# Editing a nanobody against bacterial cytochrome c

Target, bacterial cytochrome c: MKITTSFSIATLATLLITHFLFAQATDIKEIMTKANKAGGLFPQIQKGLKAPAPNWANLKNDSDELVSLATMLGKSKPPKGDAASWATMSKGYLDEATALKTAIAAMNKAGADAAIGKLATSCTGCHKAHKN

Starting nanobody, numbered sequentially along the chain: QVQLVESGGGLVQAGGSLRLSCAASGRTDSIKTTGWFRQAPGKERDIVAAISRDGSTKYYADSVKGRFTISRDNAKNTVYLQMNSLKPEDTAVYYCNALLYDRGTRRWSESWGQGTQVTVSS

Here is the predicted structure of the unmutated complex.
């Protein structure tokens, strides 16, 4: 979209600053909705990797966006739990999302399956430590 | 747009060899990864091998490791699949796929060739 492209840096910086100052729980909830709820990026990538003929371009677009969301997650403050635990868990999530993106770029199905599996198992621990 | 044309398929006896070619034309600078896929009748299309644009990263399915080699010739915009020690189970239509990146839209897309038949007789 032309408006989104024309204002990407300035608009994104303004939104990030505003959200950082006042709405961190809201920012995390929006990130989790885009990434993890039904129809979100994570289940779309899971479904796409299991498809008989994976669409690698769709997988790449989705995994690029997942890495972007994982990056924003790490810059947010959690609703509860200590900052060191959050830094560790969000870094781990970003690392595995990045591994997924890299495997998809190489059409490495086995690597992508491994990365998506590690992402799937990380959810419970992070929620126990940091979700209200 | 990128067009892909496969060639080099045919009939070969088990234990034999074939070399497939995937020639790219059009906006070939947009290609980031080229992959070979195959589909036997009644089966799903499966990845066989893939190679990055600069040749530095290669992937092989377990079923072909040690027998197939993917390579590229950037001067000809062509990716090759050298298939050695062929088995009847390798019988399939082989497709070339290119993973493309458009810097203007920041979107990935893919292009497929029409396929080339490989038949390995017992």
């Amino acid at each position: 979209m032309k408006i989104t492209t024309s204002f990407s840096i300035a608009t994104l910086a303004t939104l990030l600053i505003t959200h950082f100052l006042f709405a961190q729980a809201t920012d995390i909830k929006e990130i989790m909705t885009k990434a993890n709820k039904a129809g979100g990026l994570f289940p779309q990538i899971q479904k796409g990797l299991k498809a008989p003929a994976p669409n690698w371009a769709n997988l790449k677009n989705d995994s690029d966006e997942l890495v972007s969301l994982a990056t924003m997650l790490g810059k947010s403050k959690p609703p509860k739990g200590d900052a060191a635990s959050w830094a560790t868990m969000s870094k781990g999530y970003l690392d595995e999302a990045t591994a997924l993106k890299t495997a998809i770029a190489a059409m490495n199905k086995a690597g992508a399956d491994a990365a998506i599996g590690k992402l799937a198992t990380s959810c419970t621990g992070c929620h126990k430590a940091h979700k209200n | 747009q990128v067009q892909l044309v496969e060639s080099g398929g045919g009939l070969v006896q088990a234990g034999g060899s074939l070399r497939l070619s995937c020639a790219a034309s059009g906006r070939t600078d947009s290609i980031k990864t080229t992959g070979w896929f195959r589909q036997a009748p009644g089966k799903e299309r499966d990845i066989v091998a893939a190679i990055s644009r600069d040749g530095s990263t290669k992937y092989y399915a377990d079923s072909v490791k040690g027998r197939f080699t993917i390579s590229r010739d950037n001067a000809k915009n062509t990716v090759y699949l050298q298939m050695n020690s062929l088995k009847p189970e390798d019988t399939a239509v082989y497709y070339c796929n290119a993973l493309l990146y458009d810097r203007g839209t920041r979107r990935w897309s893919e292009s497929w060739g029409q396929g080339t038949q490989v038949t390995v007789s017992s």

Every structure and binding effect described here is computed, not measured.

## Trial 1: S56T

Q: Binder S56, in CDR2, has no stable contact with the target. Is predicted binding lost with S56T?

A: No, it is predicted to hold, and the baseline stays as it is. The threonine finds no partner either, which probably explains why its extra methyl group matters little. Elsewhere, binder T33 gains a contact with target A106.

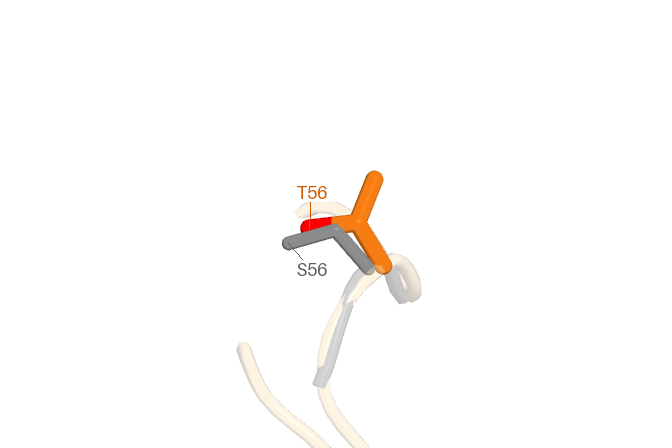
S56T, with the old side chain gray and the new one orange; target residues, blue in close-ups, are too distant to appear here. Here and below, any dashes link polar atoms that lie close in one sampled model; only those that persist from model to model count as bonds in the text.

## Trial 2: A50R

Q: Binder A50, in CDR2, rests against target M107. Up, down or flat: how does A50R affect predicted binding?

A: Down. The variant has no reliable placement on the target, and A50 stays. Binder F37, I47 and A50 form a nonpolar patch around that methionine, where a long, charged arginine probably fits poorly.

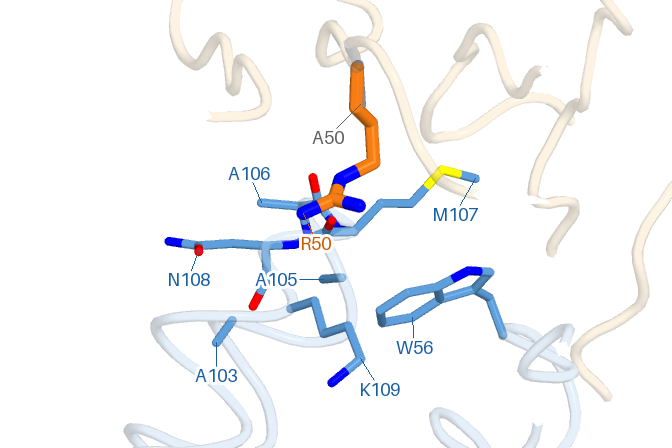
A50R overlaid on the earlier design's pose, near target W56, A106, M107 and N108.

## Trial 3: R107A

Q: Binder R107, in CDR3, lies against target N61. Does R107A make the nanobody bind better in the prediction?

A: No, it is predicted to bind worse, so R107 is retained. The variant's contacts are uncertain, but alanine is likely too short to cover the surface that arginine reaches on the target helix.

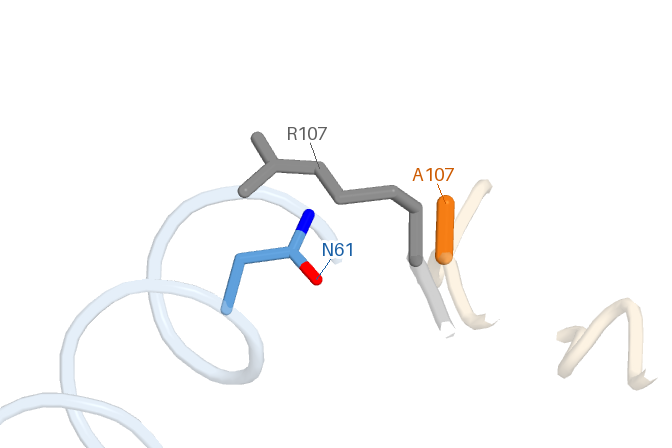
R107A beside target N61.

## Trial 4: L99W

Q: Binder L99, in CDR3, touches target A57 and A105. Would ordering L99W be expected to give me a better binder than the baseline?

A: No, a worse one is predicted, and the edit is dropped. No dependable arrangement of the complex emerges. Leucine bridges alanines on helical parts of the target, and the much larger indole ring may crowd that space.

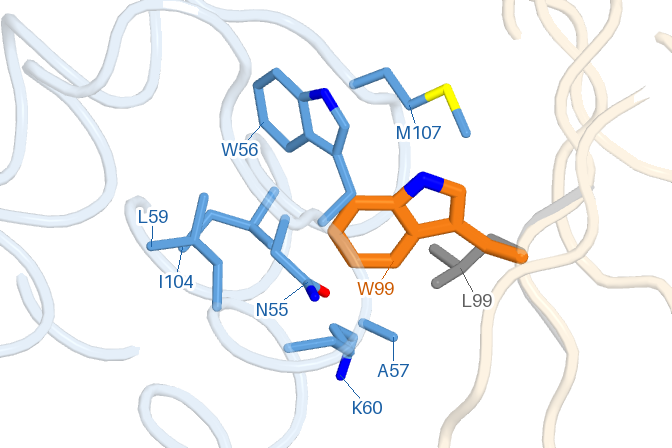
L99W superimposed on the earlier design's pose, among target W56, A57, K60, I104 and M107.

## Trial 5: S109A

Q: Binder S109, in CDR3, only grazes target A57. What is the predicted effect of S109A on complex formation?

A: Complex formation is predicted to be favoured, and S109A joins the baseline. The alanine still only brushes target A57, while binder T33 picks up target A106. That contact also appears with S56T, without benefit, so the contacts do not explain the gain. Shedding a hydroxyl at the interface edge may lower the cost of displacing water.

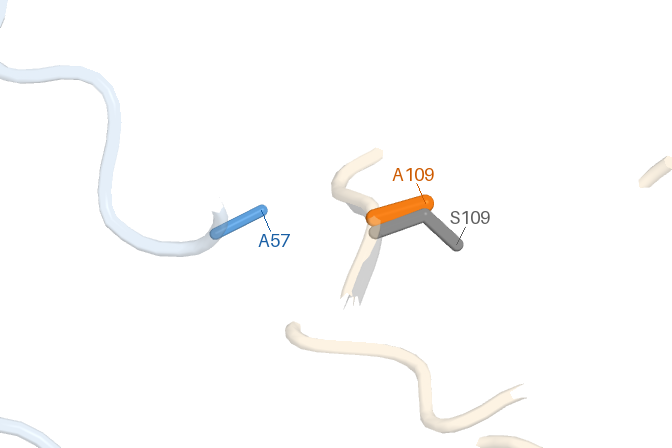
S109A next to target A57.

## Trial 6: Y59Q/E110L

Q: Binder Y59, in CDR2, leans on target N108. Binder E110, in CDR3, meets target N55 and A57 and hydrogen-bonds to the backbone of target W56. Does Y59Q/E110L compromise predicted recognition of the target?

A: Yes, recognition is predicted to suffer badly, and neither edit is kept. The new contacts cannot be assigned with confidence. A leucine side chain cannot make the glutamate's hydrogen bond, a plausible cause, but losing the tyrosine ring may also contribute.

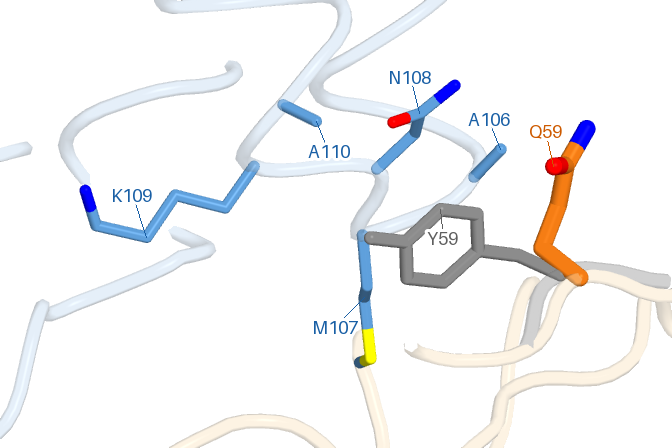
Y59Q laid over the earlier design's pose, near target M107, N108 and K109.

## Trial 7: E110R

Q: Binder E110 sits against target N55 and A57 while bonding to the target's W56 backbone. Is predicted binding lost with E110R?

A: Yes, predicted binding declines sharply, and the baseline stands. The variant settles into no convincing position. Glutamate can accept a hydrogen bond from a backbone NH, whereas the longer, positive arginine side chain is a donor, so both size and bonding chemistry are probably mismatched.

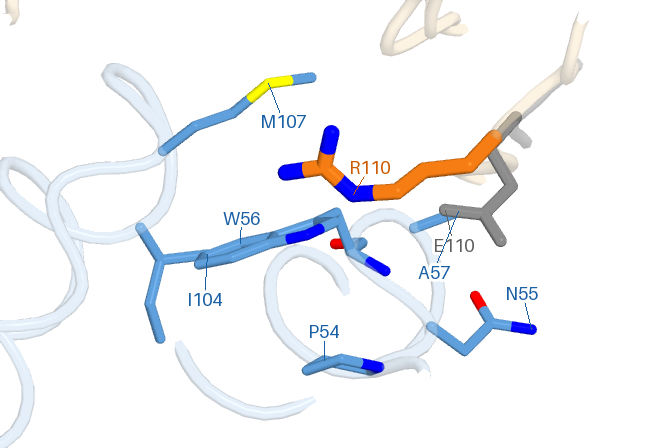
E110R overlaid on the earlier design's pose, by target P54, N55, W56 and A57.

## Trial 8: E110Q

Q: Binder E110 still touches target N55 and A57 and bonds to the target's W56 backbone. Up, down or flat: where does E110Q take predicted binding?

A: Up, and E110Q is carried forward with S109A. Glutamine keeps the same packing and hydrogen bond, so the contacts alone do not explain the improvement. The site probably wants glutamate's reach and accepting oxygen without its charge, since a neutral amide is cheaper to bury.

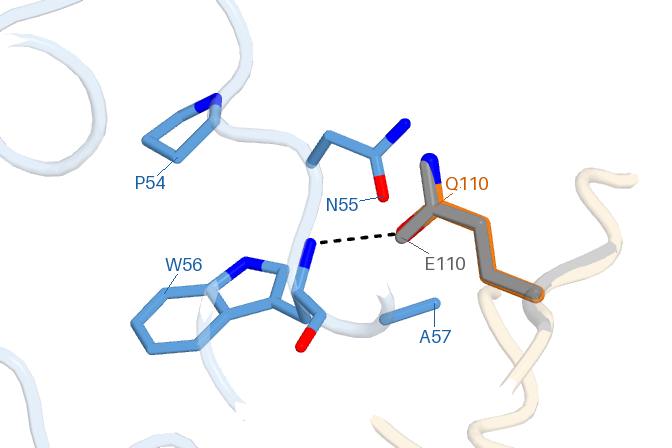
E110Q with target P54, N55, W56 and A57.

## Trial 9: T33S/L99M

Q: Binder T33, in CDR1, hydrogen-bonds to the backbone of target A105 and touches target A106 and M107. Binder L99 now lies against target W56 and A57. Does T33S/L99M improve predicted binding?

A: No, the variant is predicted to bind far worse and is set aside. Its position on the target is unresolved. Serine keeps the hydroxyl but loses a methyl group, and methionine is more flexible than leucine. Either could loosen the packing, and this trial cannot separate them.

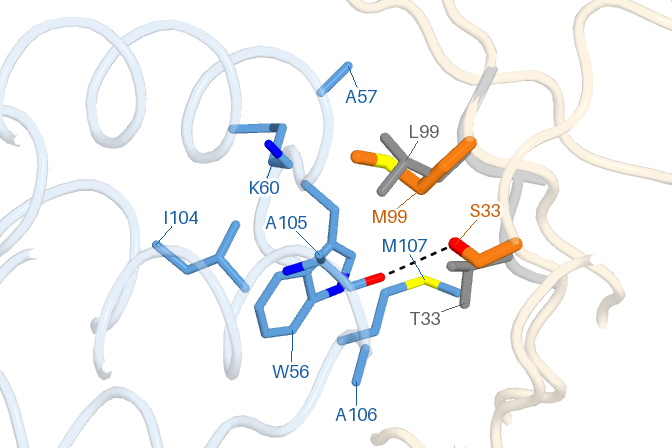
T33S/L99M among target W56, A57, A105, A106 and M107.

## Trial 10: T34W

Q: Binder T34, in CDR1, makes only glancing contact with target M107. If I order T34W, should I expect a better binder than I have now?

A: No, expect a worse one, so T34 remains. Despite its size, the tryptophan makes no lasting target contact. The contacts say little about the decline, though the bulky ring might disturb the nanobody's fold beside its own T33.

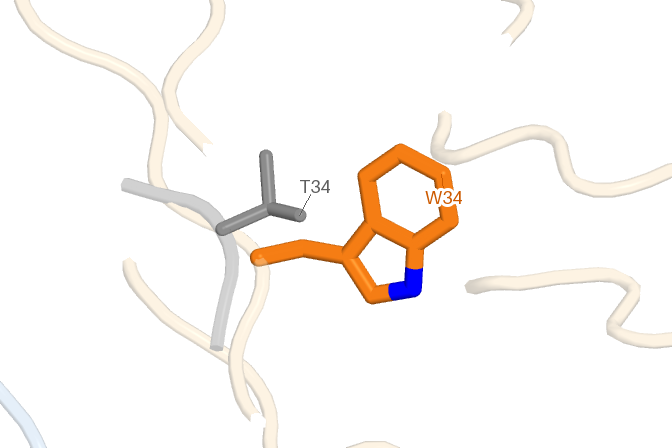
T34W, with no target residue near enough to draw.

## Trial 11: T57V/A109D

Q: Binder T57, in CDR2, just brushes target A106, and binder A109 does the same to target A57. What is predicted for complex formation with T57V/A109D?

A: It is predicted to be strongly disfavoured, and both edits are discarded. There is no trustworthy bound arrangement to inspect. Aspartate may bring an unpaired charge to the interface edge, or valine may remove a useful hydroxyl; neither edit is tested alone.

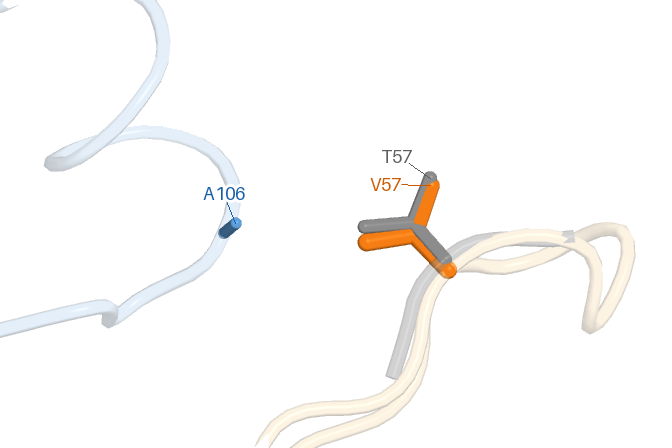
T57V placed on the earlier design's pose, beside target A106.

## Trial 12: T57F/L99F/Q110T

Q: Binder T57 skims target A106, and binder L99 contacts target W56 and A57. Binder Q110 touches target N55 and A57 and bonds to the target's W56 backbone. Does T57F/L99F/Q110T compromise modelled recognition?

A: Yes, modelled recognition is severely compromised, leaving the baseline unchanged. The new contacts are unclear. Threonine may be too short to reach the target backbone, and either phenylalanine could crowd its surroundings, but no single edit can be blamed.

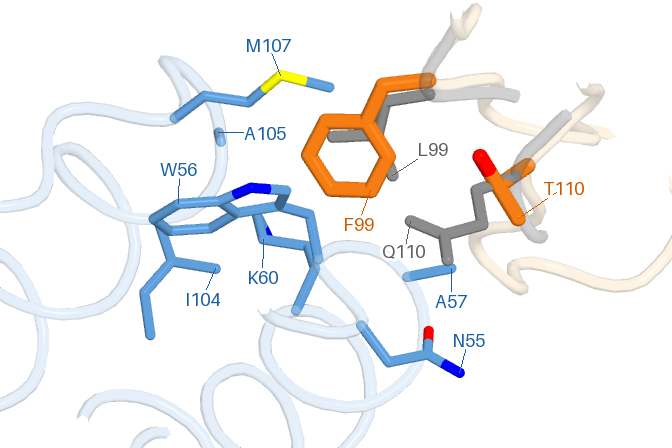
L99F/Q110T near target N55, W56, A57, K60 and A105.

## Trial 13: K32E/R53S

Q: Neither binder K32, in CDR1, nor binder R53, in CDR2, touches the target consistently. Does K32E/R53S make predicted binding better?

A: Yes, predicted binding goes up, and both edits enter the baseline. The new residues also lack stable target contacts, so direct interactions do not explain the result. Together they reduce the binder's positive charge, which might ease its approach to the target's lysines, but their separate effects are unknown.

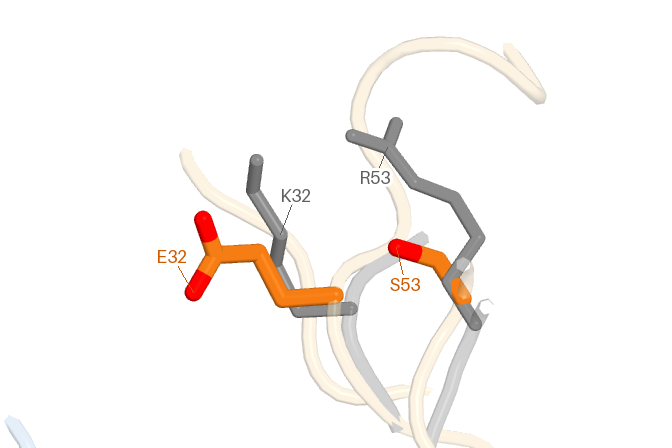
K32E/R53S, with no target residue within drawing range.

## Trial 14: Y59L/Y101W/R106K

Q: Binder Y59 rests on target N108, while binder Y101 and R106, in CDR3, have no persistent target contacts. Would ordering Y59L/Y101W/R106K give me a better predicted binder?

A: Yes, a better binder is predicted, and it becomes the baseline. Binder L59 keeps the contact with target N108, so an aromatic ring is not required there. Binder W101 and K106 gain no firm contacts. Leucine may fit more neatly or CDR3 may shift, but the contacts reveal no cause and no edit can be singled out.

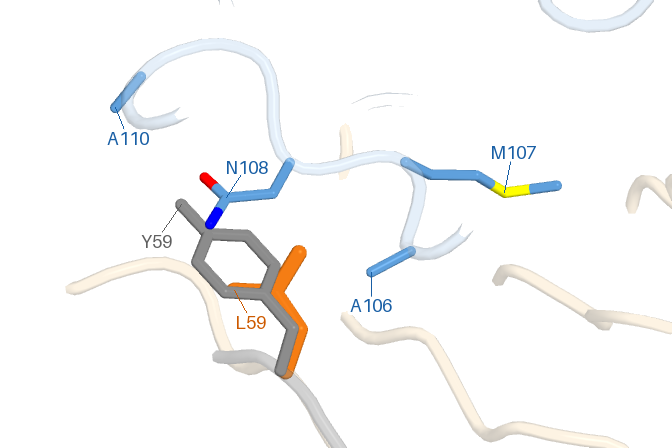
Y59L with target A106, M107, N108 and A110.

## Trial 15: L99A

Q: Binder L99 now nestles against target A57, K60 and A105. How is L99A predicted to affect complex formation?

A: Complex formation is predicted to be heavily disfavoured, and L99 is kept. The variant cannot be placed reliably, but alanine probably leaves a gap between the helical surfaces. Since tryptophan also fares worse, this position seems to need a close match in size and shape.

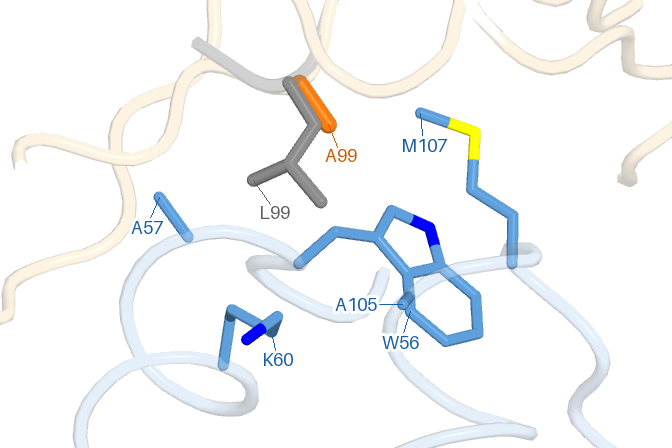
L99A overlaid on the earlier design's pose, among target W56, A57, K60, A105 and M107.

## What the predictions favour

The best design comes from trial 14 and carries K32E/R53S/Y59L/Y101W/R106K/S109A/E110Q. It is predicted to bind far better than the starting nanobody, with moderate confidence in its modelled interface.

Final sequence: QVQLVESGGGLVQAGGSLRLSCAASGRTDSIETTGWFRQAPGKERDIVAAISSDGSTKLYADSVKGRFTISRDNAKNTVYLQMNSLKPEDTAVYYCNALLWDRGTKRWAQSWGQGTQVTVSS

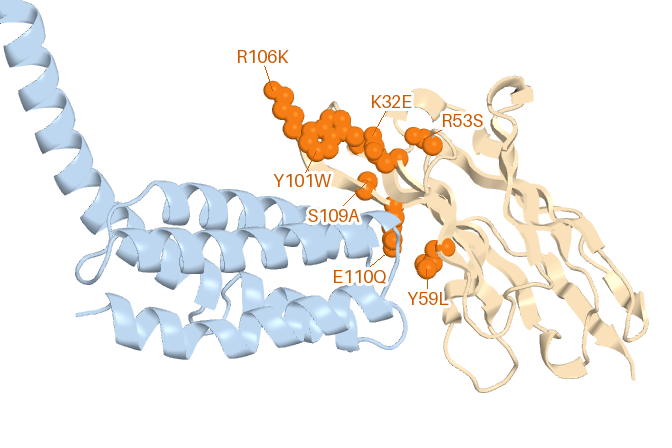
The final complex, with the target pale blue, the binder pale orange and side chains that differ from the start as orange spheres.

The predictions favour a binder that surrounds target M107 with uncharged side chains: T33, F37, I47, a small A50 and N97. Binder T33 also bonds to the backbone of target A105. In CDR3, they favour a medium, branched nonpolar residue at 99, arginine over alanine at 107, alanine at 109, and a neutral glutamine at 110 that reaches the backbone of target W56.

Binder W108 lies across target A57, K60 and N61, with hydrogen bonds to target D64 and, through its own backbone, N61. Binder L59 meets target N108, and binder E44 meets target P52. The roles of binder F37, E44, I47, N97 and W108 rest on modelled contacts alone, since no trial changes them.

Away from the contacts, less positive charge in CDR1 and CDR2 may help. The predictions argue against arginine at binder positions 50 or 110, tryptophan at 34, and a side chain much larger or smaller than leucine at 99.